User: How does this starting design sit on its target? It is a 93-residue minibinder against Entamoeba Mediator of RNA polymerase II transcription subunit 31.

Target sequence: MSNSIDMRSTSELGEKKRFEYELDFLQSLANPHYIQYLAYHKYLRKTDMIHFLKYLQYWKQPNYIKFIQYPACLYYLEQLQNPDFRQACENPEIMKNIIDQHEAHFTYYKVNRTPVVPKVDELNTTSKPMDTTPN

Starting binder: SLKDPKKVAEKFLEIYRKANKNNKIKLLGRLLYLSTKALGQPISPQMALMFAKFFVDQFTAEQIEAVIENLIEQSVDKMSEEDVKLLLSPNVN

Reply: All structures and binding effects described here are computed predictions, and none is measured. The binder rests mainly on its third and fourth helices. From helix 3, Met47, Met50, Phe51, Phe54 and Phe55 cover a target surface running from Pro71, Leu74 and Tyr75 to Gln101 and His102. Helix 4 follows the target from Lys60 to Pro71, with binder residues Gln63, Asn70 and Gln74 hydrogen bonding to its backbone. The binder's Leu32, in helix 2, and its loop residues Gln41 and Phe59 add further contacts. Each mutant is compared with the template, meaning the best design so far.

User: What happens with binder Met47 to His?

Reply: This mutant scores below the template. Met47, in helix 3, lies against the target's Gln101 and His102. Histidine keeps both contacts and adds a hydrogen bond to the Gln101 backbone. That bond may not repay the cost of replacing a flexible, nonpolar chain with a polar ring. Methionine stays.

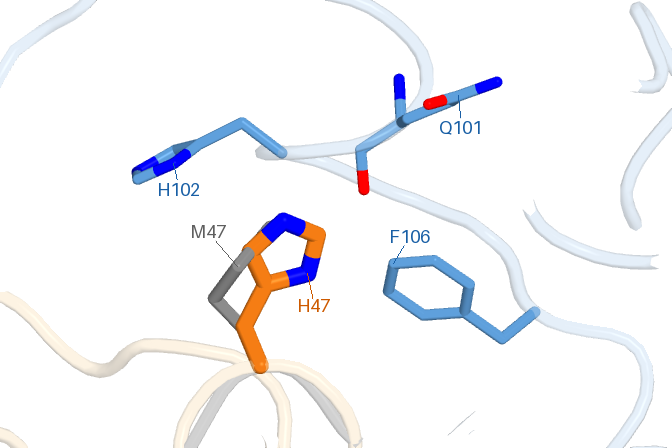
Met47 to His near target Gln101, His102 and Phe106, with the old binder laid onto the new pose, the old side chain gray, the new one orange and target residues blue. Throughout, dashed lines are the polar contacts of just the one model drawn; the description keeps to bonds found in a majority of the models.

User: And Phe54 to Ile, in the same helix?

Reply: It underperforms badly in silico. The binder's Phe54 spans target Leu74, Tyr75 and Glu78, whereas the mutant cannot be placed reliably on the target. A short, branched side chain probably lacks the reach and flat surface to cover this patch.

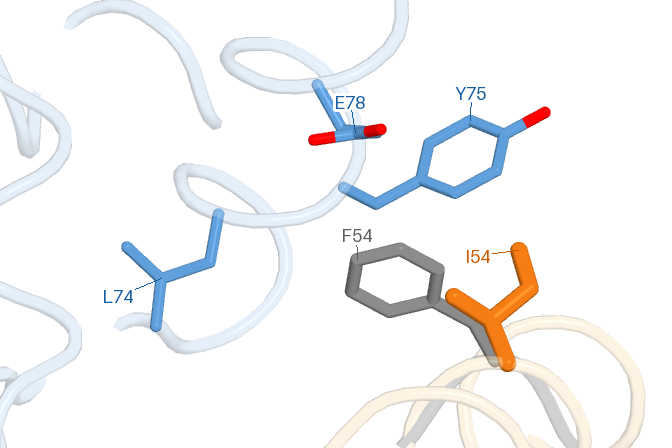
Phe54 to Ile, laid onto the earlier pose, with target Leu74, Tyr75 and Glu78.

User: What about Asn70 to Ser?

Reply: It scores about level with the template, so asparagine stays. From binder helix 4, Asn70 hydrogen bonds to the target backbone at Lys66 and Ile68. Serine retains only the Lys66 bond, which suggests that the other is dispensable.

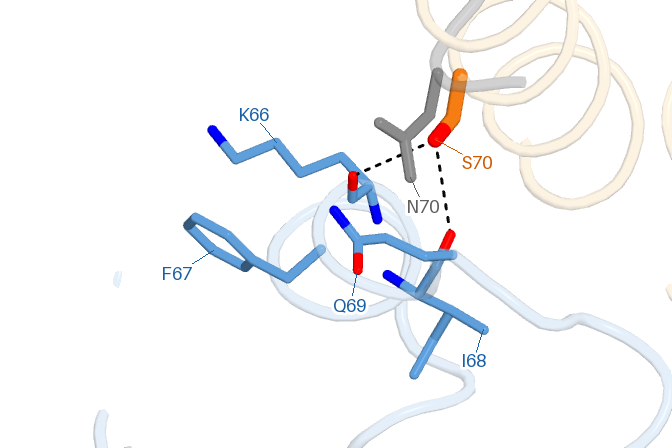
Asn70 to Ser beside target Lys66, Phe67, Ile68 and Gln69.

User: And Asn70 to His?

Reply: By the model, this mutant is far less likely to bind. Histidine also keeps the backbone bond to target Lys66, and it presses against Lys66, Phe67 and Ile68. Since serine gives up the Ile68 bond harmlessly, the likelier trouble is a bulky ring crowding the target's backbone.

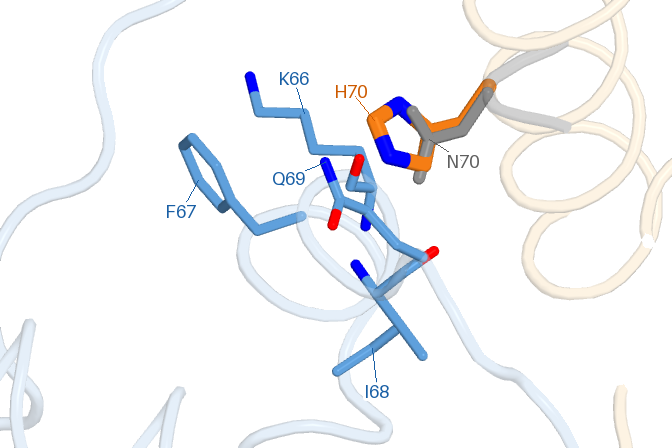
Asn70 to His beside target Lys66, Phe67, Ile68 and Gln69.

User: How does Glu62 to Tyr fare?

Reply: The mutation is computed to be neutral and is not kept. Glutamate and tyrosine both reach from binder helix 4 to the target's Pro62, so the negative charge seems unnecessary for that contact.

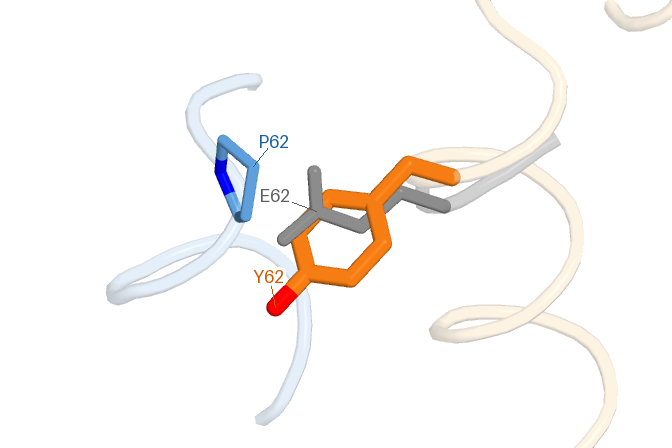
Binder Glu62 to Tyr next to target Pro62.

User: And Glu62 to Trp?

Reply: That scores far below the template. Tryptophan loses the contact with target Pro62 and finds no lasting replacement. Tyrosine is tolerated, so the larger double ring may simply fit poorly, though the contacts do not fully explain so large a drop.

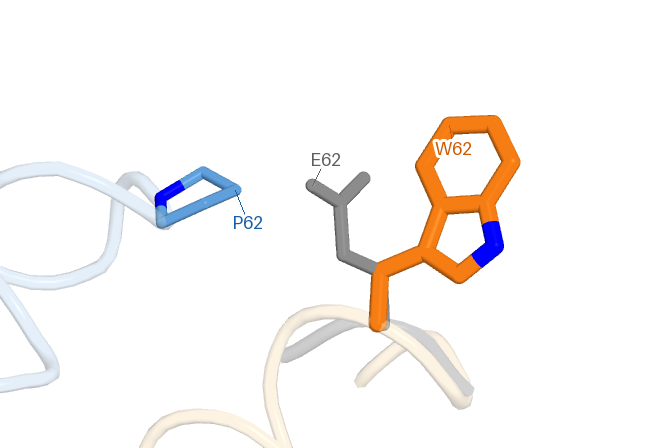
Binder Glu62 to Trp next to target Pro62.

User: What does Phe55 to Gln do?

Reply: It is computed to be strongly unfavorable. Phe55, in binder helix 3, sits against the target's Pro71 and Leu74, and with glutamine the prediction settles on no dependable arrangement. A polar amide is probably a poor partner for these nonpolar side chains, which cannot satisfy its hydrogen bonding groups.

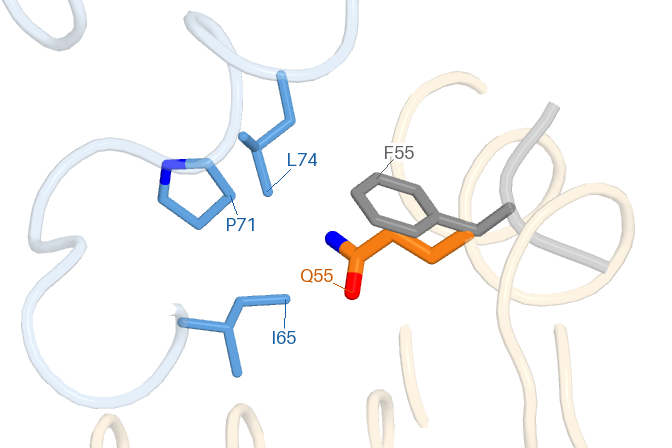
Phe55 to Gln with target Ile65, Pro71 and Leu74.

User: What about Leu32 to Phe?

Reply: This mutant scores far above the template and takes its place. Both side chains reach from binder helix 2 to target Pro71, but an aromatic face often stacks well on a proline ring, which may explain the gain. Nearby contacts change too: binder Leu39 now meets target Tyr70, binder Leu71 moves from target Pro71 to Gln69, and binder Gln74 gains a hydrogen bond to that same glutamine.

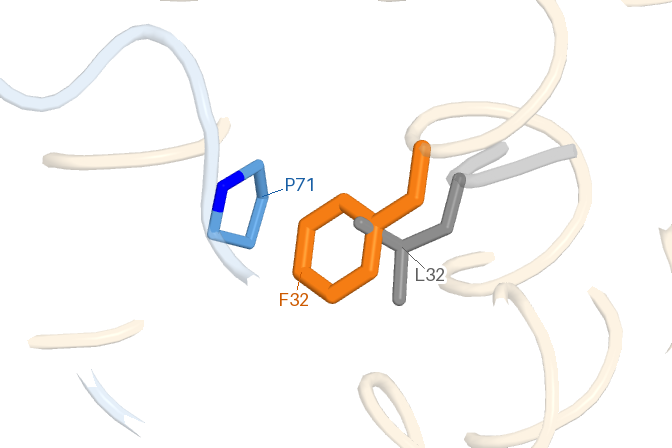
Leu32 to Phe beside target Pro71.

User: With Phe32 in place, what does Phe51 to Ile do?

Reply: It outperforms the template in silico, so Ile51 is carried forward with Phe32. In binder helix 3, Phe51 touches target Ala72, Tyr75, Tyr76 and His102. Isoleucine keeps Ala72 and Tyr75, gives up the others and picks up Pro71 as the binder shifts. The smaller side chain may let the helix settle more comfortably around that proline.

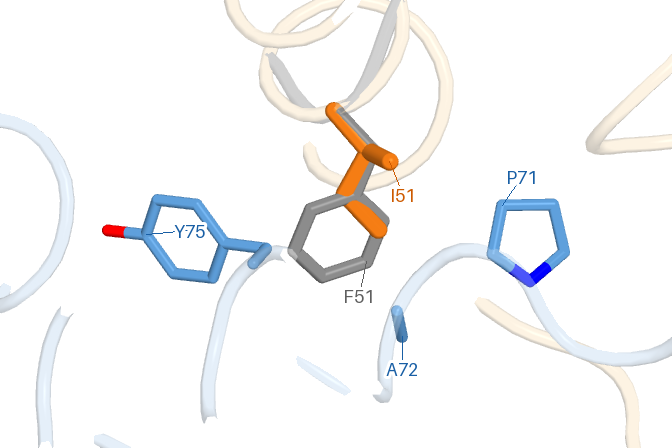
Phe51 to Ile with target Pro71, Ala72 and Tyr75, the old binder laid onto the new pose.

User: And Ile51 to Thr?

Reply: The model finds it about as likely to bind, and isoleucine stays. Threonine keeps target Pro71 but loses Ala72 and Tyr75. Meanwhile, binder Met50 leaves target Tyr75 for Gln101, binder Gln46 also reaches that glutamine, and binder Ser44 hydrogen bonds to the backbone of target His102. These gains may offset the losses.

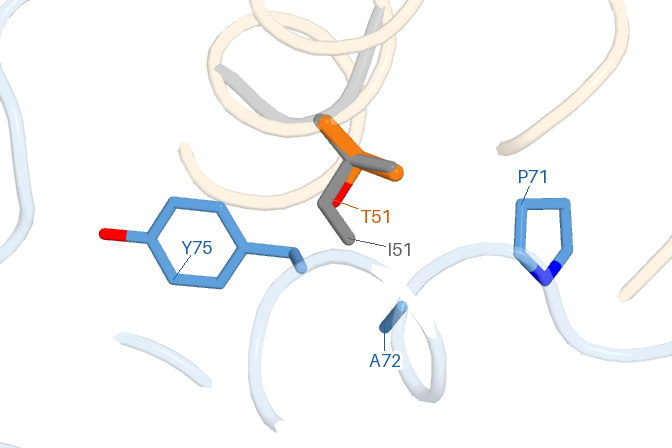
Ile51 to Thr with target Pro71, Ala72 and Tyr75, the old binder laid onto the new pose.

User: How does Phe54 to Trp compare?

Reply: It ties with the template in silico and is not kept. Tryptophan covers the same target residues, Leu74, Tyr75 and Glu78, while the binder's Phe55 and Phe59 lose touch with Leu74. The larger ring seems to do the same job, partly at its neighbors' expense.

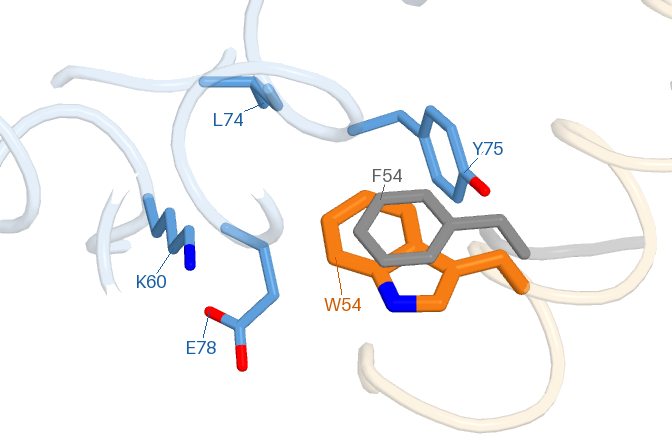
Phe54 to Trp among target Lys60, Leu74, Tyr75 and Glu78.

User: What about Met50 to Gln?

Reply: Predicted binding hardly changes, so methionine remains. Met50, in binder helix 3, leans on target Tyr75. Glutamine only grazes Tyr75 and Pro129 of the target, and the binder moves. Close packing from this position appears to be optional.

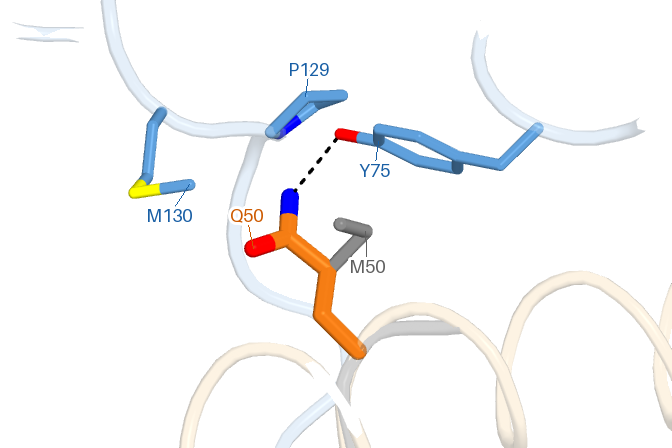
Met50 to Gln with target Tyr75, Pro129 and Met130, the old binder laid onto the new pose.

User: And Phe59 to Tyr?

Reply: This scores on a par with the template, which stands. From the binder loop between helices 3 and 4, either ring contacts target Lys60, Ile65 and Leu74. The added hydroxyl makes no predicted hydrogen bond to the target, so the shared ring presumably does the work.

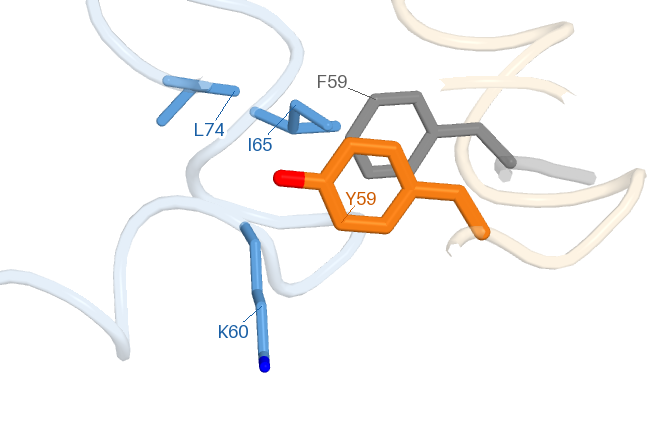
Phe59 to Tyr with target Lys60, Ile65 and Leu74.

User: What happens with Pro45 to Trp?

Reply: It is computed to be neither favorable nor unfavorable, and proline stays. At the start of binder helix 3, neither residue holds a persistent contact with the target, although the pose changes. A large hydrophobic side chain probably offers little without a surface to rest on.

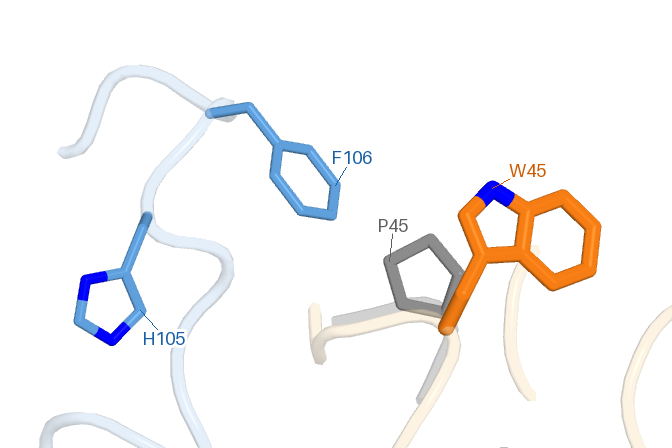
Pro45 to Trp, shown with target His105 and Phe106.

User: How about Gln41 to Met?

Reply: By the model, it is about as likely to bind as the template, so it is not carried forward. This binder loop residue touches target Tyr70 as glutamine. Methionine adds target Ala30 and Asn31 in a shifted pose, and the contacts do not explain why the wider reach brings no gain.

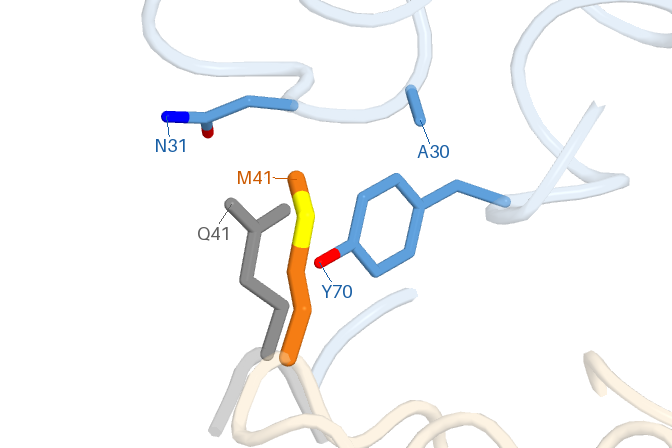
Gln41 to Met with target Ala30, Asn31 and Tyr70.

User: And Leu71 to Met?

Reply: The two perform alike in silico, and leucine remains. In binder helix 4, Leu71 lies against target Gln69, whereas methionine lies against target Pro71. This looks like an even trade between nonpolar side chains of similar size.

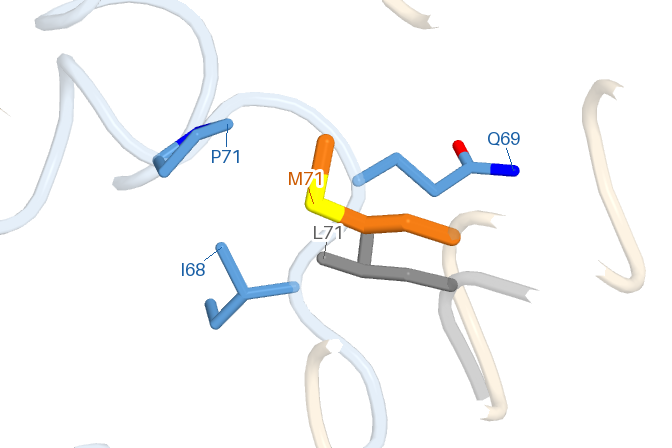
Binder Leu71 to Met with target Ile68, Gln69 and Pro71.

User: What does Phe54 to Tyr do?

Reply: It scores much the same as the template, which keeps phenylalanine. The binder shifts, but tyrosine still covers target Leu74, Tyr75 and Glu78. With phenylalanine, tryptophan and tyrosine comparable, and isoleucine far behind on the earlier template, the position appears to need a broad aromatic face.

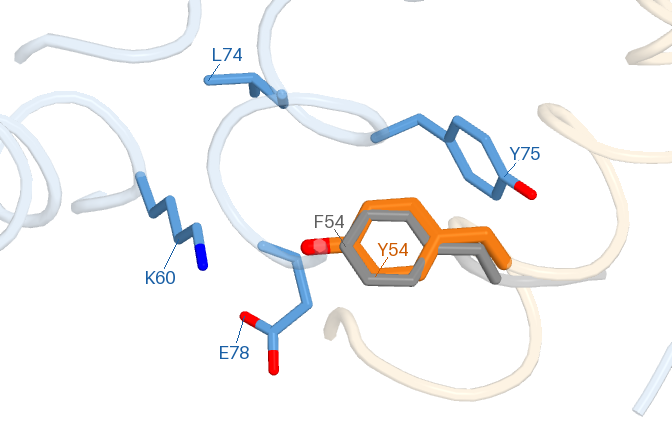
Phe54 to Tyr among target Lys60, Leu74, Tyr75 and Glu78.

User: What about Gln63 to Ser?

Reply: The computed effect is neutral, leaving the template unchanged. Gln63, in binder helix 4, hydrogen bonds to the backbone of target Lys60 and touches Pro62 and Ile65. Serine retains only the Ile65 contact, suggesting that the bond adds little, perhaps because water can satisfy the same groups.

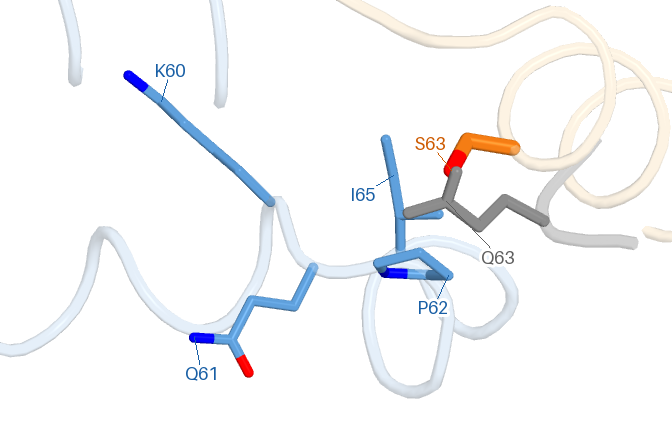
Gln63 to Ser with target Lys60, Gln61, Pro62 and Ile65.

User: Which design ranks highest overall?

Reply: The one carrying Leu32 to Phe and Phe51 to Ile. It scores far above the starting design, and its interface is predicted with confidence.

Its sequence: SLKDPKKVAEKFLEIYRKANKNNKIKLLGRLFYLSTKALGQPISPQMALMIAKFFVDQFTAEQIEAVIENLIEQSVDKMSEEDVKLLLSPNVN

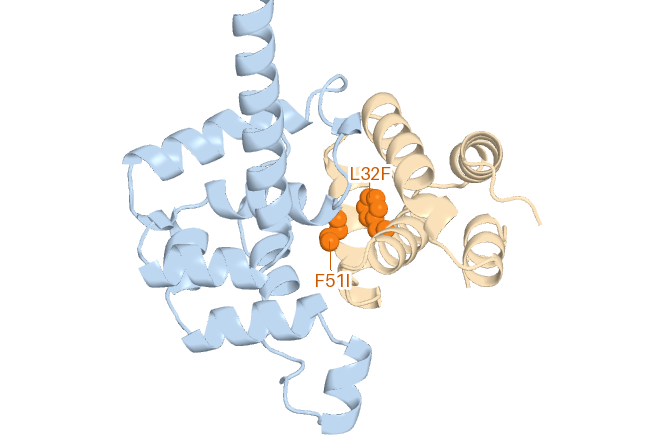
The whole final complex, with the target pale blue, the binder pale orange and the changed side chains, Phe32 and Ile51, as orange spheres.

User: So what does this target want from a binder?

Reply: The predictions favor well-fitted nonpolar cover over the target's Pro71, Ala72, Leu74 and Tyr75. On the binder, that means phenylalanine at 32 facing the proline, an aromatic ring at 54 and phenylalanine at 55. At 51, compact isoleucine is preferred to phenylalanine, and threonine does about as well as isoleucine. To either side, binder Met47 suits target Gln101 and His102 better than histidine does, and either phenylalanine or tyrosine at binder position 59 serves against target Lys60, Ile65 and Leu74.

Along binder helix 4, the predictions favor a small polar residue at 70, asparagine or serine, to bond with the backbone of target Lys66. Binder positions 41, 45, 50, 63 and 71 each tolerate the one replacement tried, without benefit.

The changes to avoid in the binder are isoleucine at 54, a polar amide at 55, tryptophan at 62 and histidine at 47 or 70. Extra contacts or hydrogen bonds alone do not ensure better predicted binding, which seems to depend more on how well each side chain fits the surface in front of it.